Engineer: The target is a STAS domain-containing protein from Candidatus Falkowbacteria.

Target sequence: MIKLSRKEIDMHSIPMEERGDIVILRLDGPLDPAHANALQHYLAILLTAGWKKVIIDMNEVSAILSYGCGTLTHLIKEAKQNGMQMKFFGFQPEPKAVLERNNIDKILPCYATEEEAIASFSS

Starting nanobody, numbered sequentially: QVQLQESGGGLVQPGGSLRLSCAASGSLSDFATDGWYRQAPGKQRELVAAIFRLERKVYADSVKGRFTISRDNAKNTVYLQMNSLKPEDTAVYYCTARGGGSAGFYWGQGTQVTVSS

Folding the sequences together gives this model.
Amino acid sequence: MIKLSRKEIDMHSIPMEERGDIVILRLDGPLDPAHANALQHYLAILLTAGWKKVIIDMNEVSAILSYGCGTLTHLIKEAKQNGMQMKFFGFQPEPKAVLERNNIDKILPCYATEEEAIASFSS
Amino acid sequence: QVQLQESGGGLVQPGGSLRLSCAASGSLSDFATDGWYRQAPGKQRELVAAIFRLERKVYADSVKGRFTISRDNAKNTVYLQMNSLKPEDTAVYYCTARGGGSAGFYWGQGTQVTVSS
């Protein structure tokens, strides 16, 4: 059996950072099918592990493809159904315009900065 | 650059046990090993176990009660204790590590576990 030197399943593995009871997922690159599937995979892991506060970092997301809006909507609904608060920050202008054209900006809890997103959990 | 070194794989009879270890080393001090995946021939790589902060562990349904993940933070090493092994557990097992911020996500090269009757 030939040994793999690095994993190549799901080329869009998502960096994850734990900040107290908050997890931050840092997306990098376009929100294409592979990236969306990776995000769904890690969300399932986080839900199973009992995480209730998740922030999605969009600073490095260069594009949201045709079904990416549906993916984001689905993830927010699934998180809410399981008692998880999912929040976003750092949308680039082009991805933000895509959300606005699809009327998704109104249902996403969006913030300008990481600090603002974190602070939003403290009311 | 982070390097992950898996060890502890091998050939074992059904019902046997193996303990996998994965240590992270390299130029970035913020990396932490955090999990194990496996891939059998012709199948997709699947999560086996992941470990987060205290009391937060995740196991695939197929290994619950048989496998235990643990971590030694001082050695930056994650372990997978695999008991009651079945032929279905035969796969290449990969460990993972994550860094804070932009440090990234890394996979090991994998270690073969073969459970043969």
């Amino acid at each position: 059996m030939i040994k793999l030197s690095r994993k190549e399943i799901d080329m869009h593995s998502i960096p994850m950072e734990e900040r107290g009871d908050i997890v931050i997922l840092r997306l990098d690159g376009p929100l294409d099918p592979a990236h969306a599937n990776a995000l769904q995979h890690y969300l399932a892991i986080l839900l199973t592990a009992g995480w209730k506060k998740v922030i999605i970092d969009m600073n490095e997301v260069s594009a949201i493809l045709s079904y990416g809006c549906g993916t984001l909507t689905h993830l927010i609904k699934e998180a809410k159904q399981n008692g998880m608060q999912m929040k976003f920050f750092g949308f680039q202008p082009e991805p933000k315009a895509v959300l606005e054209r699809n009327n998704i900006d109104k249902i996403l809890p969006c913030y300008a900065t990481e600090e603002e997103a974190i602070a939003s959990f403290s009311s | 650059q982070v390097q992950l070194q898996e060890s502890g794989g091998g050939l074992v009879q059904p019902g046997g046990s193996l303990r996998l270890s994965c240590a992270a080393s390299g130029s970035l001090s913020d990396f932490a090993t955090d999990g194990w995946y496996r891939q059998a021939p012709g199948k997709q790589r699947e999560l086996v176990a992941a470990i987060f902060r205290l009391e937060r562990k995740v196991y695939a349904d197929s290994v619950k009660g048989r496998f235990t993940i643990s971590r030694d933070n001082a050695k930056n090493t994650v372990y997978l204790q695999m008991n009651s092994l079945k032929p279905e557990d035969t796969a290449v097992y990969y460990c993972t590590a994550r860094g804070g911020g932009s440090a990234g996500f890394y996979w090991g090269q994998g270690t073969q576990v073969t459970v043969s009757s």

Analyst: All structures and binding effects here are predicted by computation, not measured.

Engineer: What does Arg98Ile do in the binder's CDR3?

Analyst: Arg98 hydrogen-bonds to the backbone of target Ile14 and rests against target Met16 and Tyr42. Computed binding goes down, and the mutant has no reliable pose. Isoleucine cannot make that side-chain bond, which may matter in this starting arrangement.

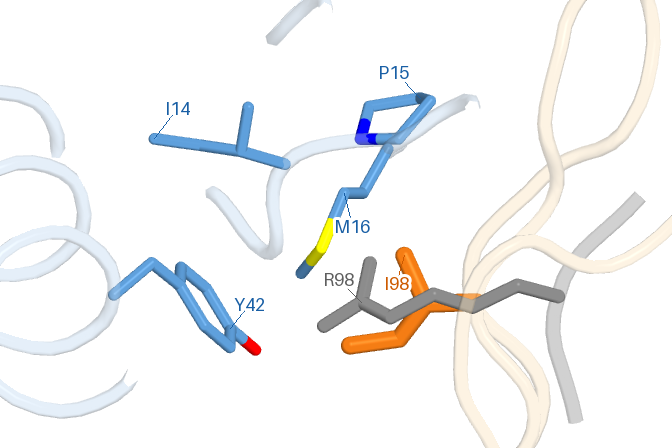
Arg98Ile is overlaid on the reference pose, with the old side chain gray, the new one orange, and target Ile14, Pro15, Met16 and Tyr42 blue. Each close-up shows one of several predicted models, with close polar atoms joined by dashes; the text goes by what most predictions agree on, which may be fewer bonds.

Engineer: And Gly100Arg with Ala103Pro, also in CDR3?

Analyst: Neither original residue has a steady target contact. Computed binding is about the same, so the starting design remains the reference. The mutant's placement is too uncertain to interpret.

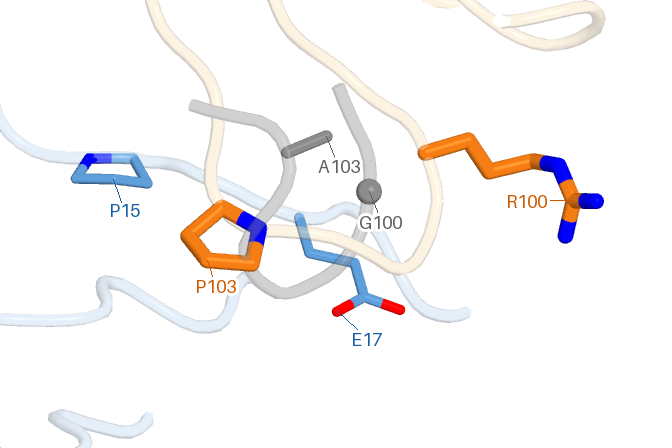
Gly100Arg and Ala103Pro are overlaid on the reference pose with target Pro15 and Glu17.

Engineer: What about Leu54Arg in CDR2 with Arg98Gly?

Analyst: Leu54 has no consistent contact, while Arg98 meets target Ile14, Met16 and Tyr42. The pair gives a poorer predicted binder. No dependable pose emerges, and this mutant cannot separate the two effects.

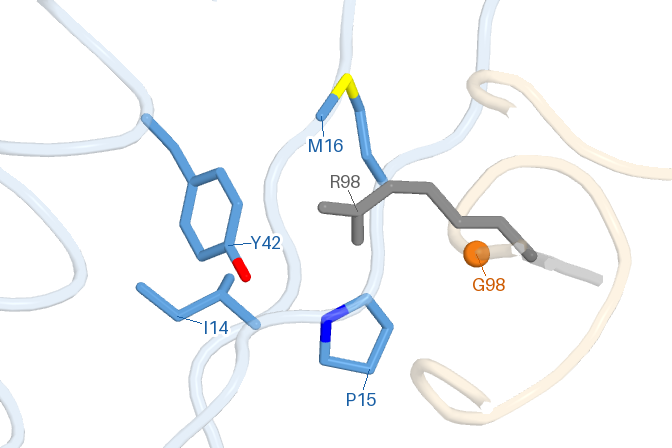
Arg98Gly is overlaid on the reference pose with target Ile14, Pro15, Met16 and Tyr42.

Engineer: And Leu54Arg alone?

Analyst: It replaces the same leucine with no steady partner. Computed binding drops, with no trustworthy pose or contacts to explain why. The previous loss therefore need not come from Arg98Gly.

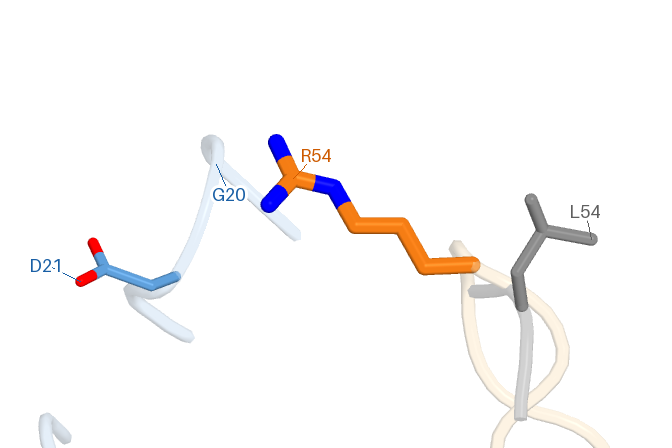
Leu54Arg is overlaid on the reference pose with target Gly20 and Asp21.

Engineer: How does Val58Leu in CDR2 fare with Gly101Leu in CDR3?

Analyst: Val58 sits against Thr48 and Ala49 on a target helix, and Gly101 grazes target Pro15, Glu17 and Arg26. This is a poorer predicted binder, with an unresolved pose. Leucine may be too bulky beside the helix, but either mutation could be responsible.

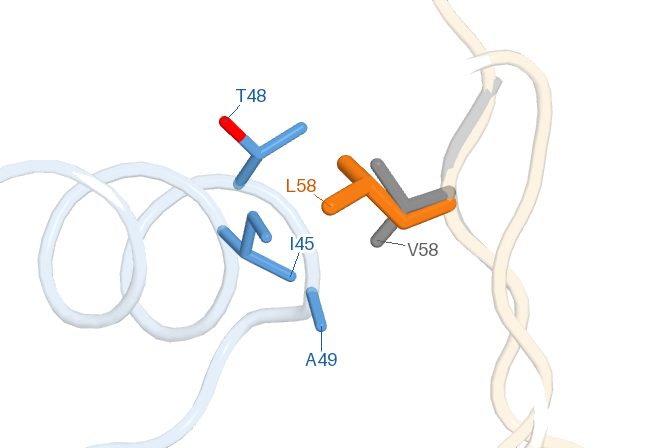
Val58Leu is overlaid on the reference pose with target Ile45, Thr48 and Ala49.

Engineer: What about Val58Ala, at that same contact with target Thr48 and Ala49?

Analyst: Computed binding goes up, and this becomes the reference. Alanine keeps both contacts while the pose shifts. Its lone methyl group probably lets the binder settle more comfortably against the helix.

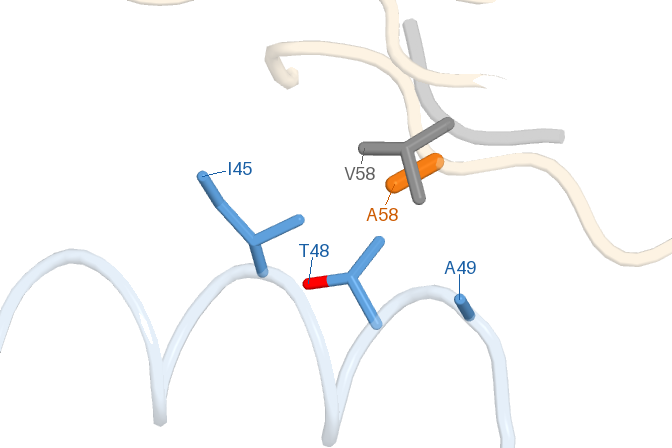
Val58Ala is shown with target Ile45, Thr48 and Ala49.

Engineer: What happens with Tyr59Met in CDR2 plus Arg98Gly?

Analyst: Tyr59 brushes target Thr48, and Arg98 now only leans on target Met16. The mutant is a better predicted binder, so both mutations carry forward. Met59 still brushes Thr48, and Gly98 just reaches target Tyr42.

The pose shifts again. Binder Leu47 gains packing against target Thr48, binder Leu54 replaces Arg53 in packing against target Glu18, and binder Arg56 hydrogen-bonds to the backbone of target Ala49. Removing a long arginine that has already lost its hydrogen bond may allow this, though neither mutation is isolated.

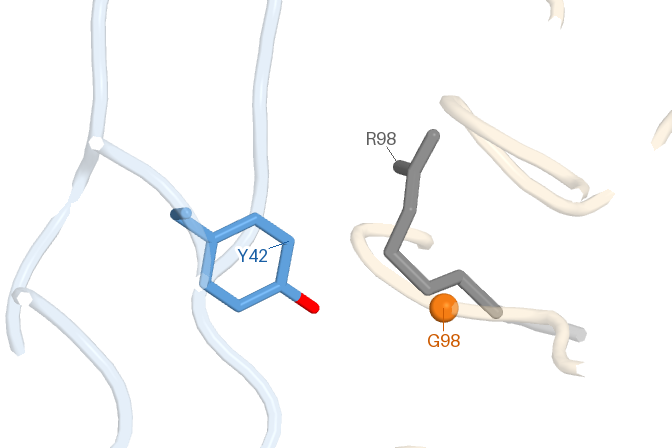
Arg98Gly is shown with target Tyr42, with the earlier binder overlaid on the new pose.

Engineer: What about Gly99Asp, next along CDR3?

Analyst: The Gly99 backbone hydrogen-bonds to target Tyr42 and to the backbone of target Met16. Computed binding falls sharply, leaving no credible pose. Such a close backbone approach probably leaves little room for a side chain, especially a charged one.

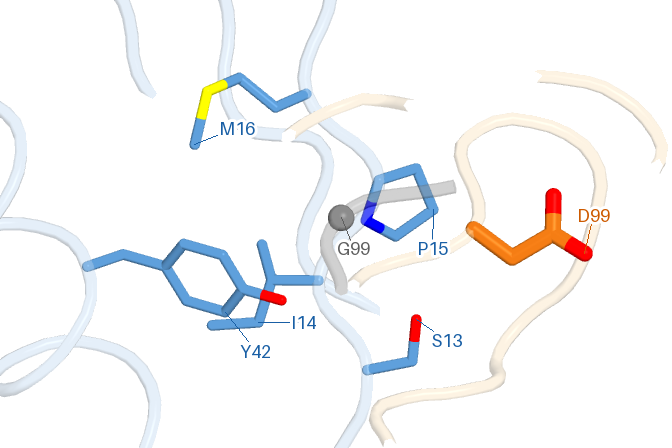
Gly99Asp is overlaid on the reference pose with target Ser13 through Met16 and Tyr42.

Engineer: And Phe52Leu in CDR2 with Gly98Tyr?

Analyst: Phe52 nestles among target Met16, Glu18, Ile45, Leu46, Ala49 and Trp51, while Gly98 skims target Tyr42. The result is a poorer predicted binder in a different pose. Leu52 meets target Met16, Tyr42 and Ile45, and Tyr98 meets target Ser13, Ala38 and Tyr42. Leucine may fill the largely hydrophobic patch less well than an aromatic ring, or tyrosine may displace the binder.

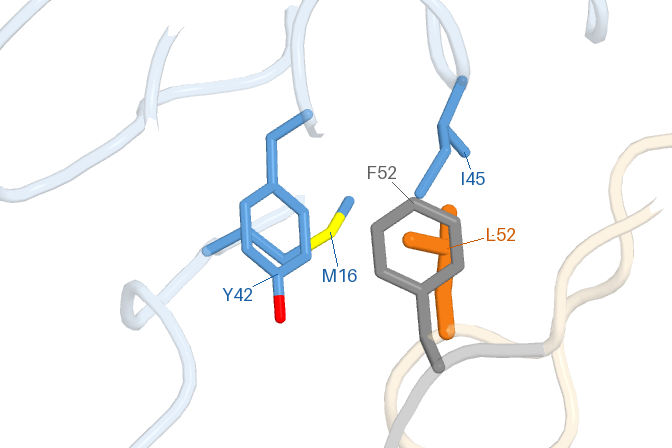
Phe52Leu is shown with target Met16, Tyr42 and Ile45, with the earlier binder overlaid on the new pose.

Engineer: What does Phe105Gln do in CDR3?

Analyst: Phe105 lies against target Met11 and Tyr42. Computed binding rises, making this the reference. Gln105 hydrogen-bonds to Tyr42, which suggests that a polar partner for that tyrosine suits this spot better than ring packing alone.

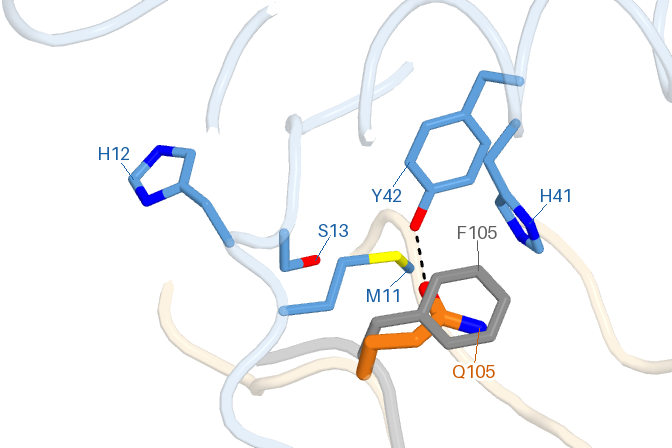
Phe105Gln is shown with target Met11, His12, Ser13, His41 and Tyr42.

Engineer: What about Gly99Glu?

Analyst: The glycine backbone now hydrogen-bonds to target Ser13, Met16 and Tyr42. The mutant is a far poorer predicted binder and cannot be placed reliably. Like aspartate, glutamate probably crowds the backbone pairing, although these two acidic replacements cannot distinguish size from charge.

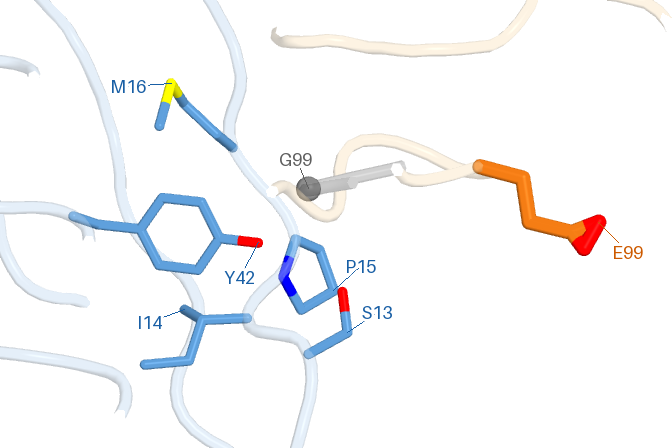
Gly99Glu is overlaid on the reference pose with target Ser13 through Met16 and Tyr42.

Engineer: And Ala32Val in CDR1 with Gly104Ala in CDR3?

Analyst: Ala32 rests on target Met16, and Gly104 lightly touches target Ser13. Computed binding goes down. Val32 reaches target Met16 and Glu18, Ala104 still grazes Ser13, and binder Ala103 gains a backbone bond to that serine. However, binder Phe52 loses its packing with target Met16, as does binder Trp107 with target His41. Valine may compete with Phe52 for space, but its effect is not isolated.

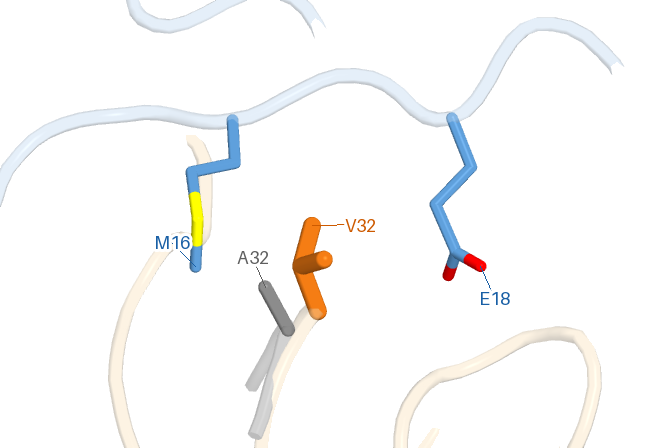
Ala32Val is shown with target Met16 and Glu18.

Engineer: How about Gly101Val with Gly104Asp?

Analyst: These CDR3 glycines make glancing contact with target Pro15 and Ser13, respectively. This is a better predicted binder and becomes the reference. Val101 still only grazes Pro15, while Asp104 makes a backbone hydrogen bond to Ser13. Binder Ala103 and Gln105 pair backbone to backbone with target Ser13 and Met11, and binder Arg45 gains a salt bridge to target Asp10. Replacing flexible glycines may steady the loop, though neither mutation can take sole credit.

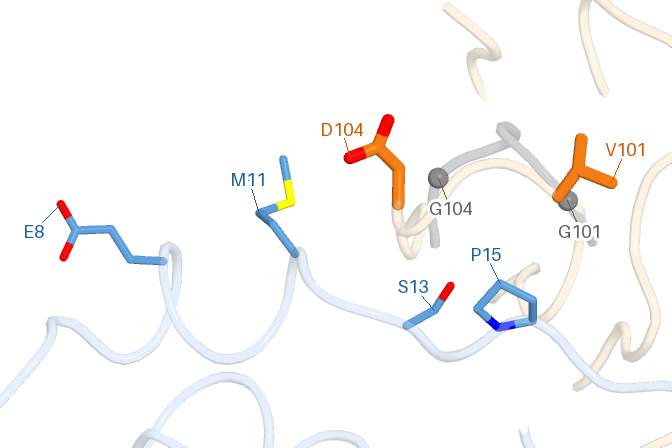
Gly101Val and Gly104Asp are shown with target Glu8, Met11, Ser13 and Pro15.

Engineer: What does Lys57Thr in CDR2 do with Gly100Arg?

Analyst: Lys57 skims target Ala49, and Gly100 skims target Pro15. Computed binding drops steeply. Both light contacts persist, but the binder loses the Arg45 salt bridge, the Gln105 backbone bond to target Met11, and the Trp107 bond to the backbone of target Asp10. The damage appears to be indirect.

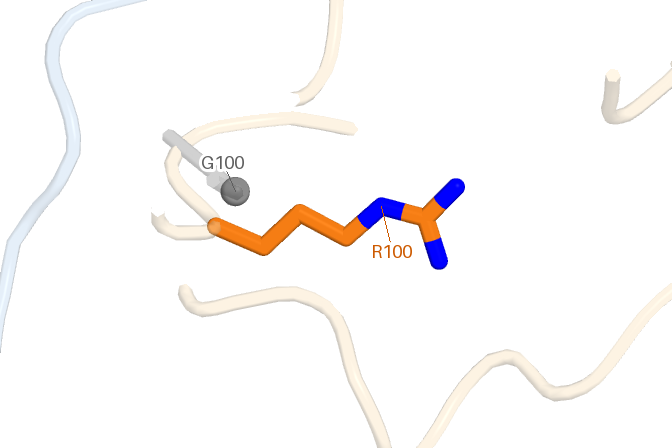
Gly100Arg is shown with no target residue close enough to draw.

Engineer: And Gly100Arg alone, beside target Pro15?

Analyst: It too is a much poorer predicted binder, so the arginine suffices for a large loss. Arg100 only brushes target Pro15 and Met16. Binder Arg45 escapes the like charge of target Arg6 but loses its salt bridge, and binder Gly99 loses its bond to target Tyr42. Since Gly100Arg with Ala103Pro is neutral in the starting design, glycine may matter specifically for the present loop shape.

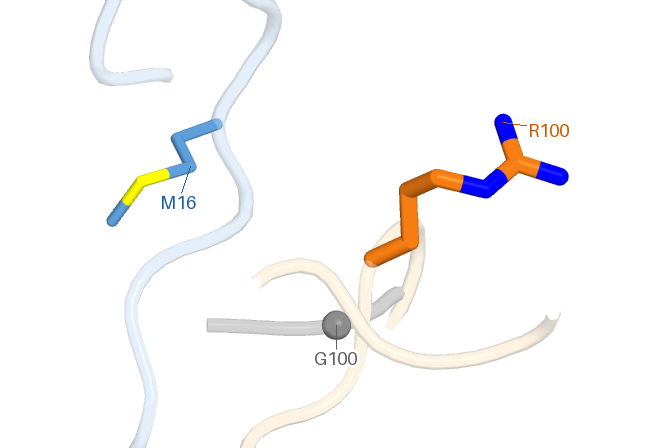
Gly100Arg is shown with target Met16.

Engineer: What about Thr33Ser in CDR1 with Arg53Lys in CDR2?

Analyst: Thr33 presses against target Met16, and Arg53 makes a backbone hydrogen bond to target Glu18. Computed binding goes down a long way. Lys53 keeps that bond, but Ser33 only grazes target Met16 and Tyr42. Binder Tyr94 gains contact with target Leu4, binder Arg45 leaves target Arg6 and Asp10, and binder Gln105 loses its backbone bond to target Met11. Threonine's methyl group may help seat the binder, though the lysine could also contribute to the loss.

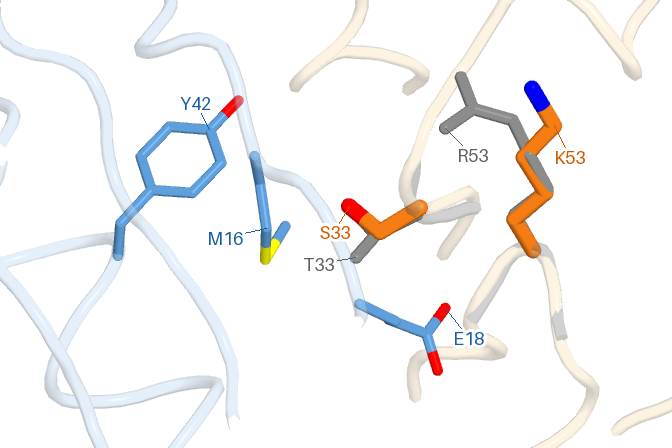
Thr33Ser and Arg53Lys are shown with target Met16, Glu18 and Tyr42.

Engineer: Which design comes out best overall?

Analyst: The one carrying Val58Ala, Tyr59Met, Arg98Gly, Gly101Val, Gly104Asp and Phe105Gln. It is a far better predicted binder than the start, with a confidently modelled interface.

Final sequence: QVQLQESGGGLVQPGGSLRLSCAASGSLSDFATDGWYRQAPGKQRELVAAIFRLERKAMADSVKGRFTISRDNAKNTVYLQMNSLKPEDTAVYYCTAGGGVSADQYWGQGTQVTVSS

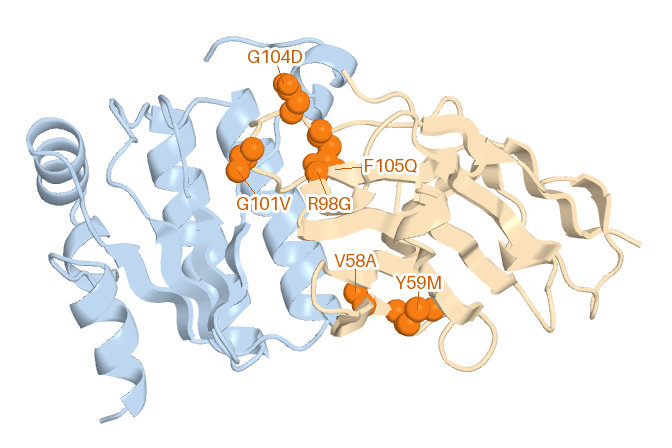
The final complex shows the target in pale blue, the binder in pale orange, and the changed side chains as orange spheres.

Engineer: What does this target want from a binder?

Analyst: The predictions favor hydrophobic cover for target Met16 and the helix around Ile45. On the binder, aromatic Phe52 supplies it, supported by Ala32, Thr33, Leu47 and a small Ala58. They also favor a CDR3 whose backbone bonds along target Met11 to Met16, with glycines at binder positions 98 to 100, Val101 and Asp104 together, and polar Gln105 facing target Tyr42.

Polar contacts surround this core. Binder Tyr37 meets target His41, binder Arg45 and Trp107 meet target Asp10, binder Arg56 meets target Ala49, and the CDR2 backbone meets target Glu18.

The predictions disfavor acidic side chains at binder position 99, arginine at 54 in the starting design, and arginine at 100 in the final loop. On the less certain evidence of paired mutations, they also argue against enlarging binder residues 32 or 58, or trimming 33 or 52.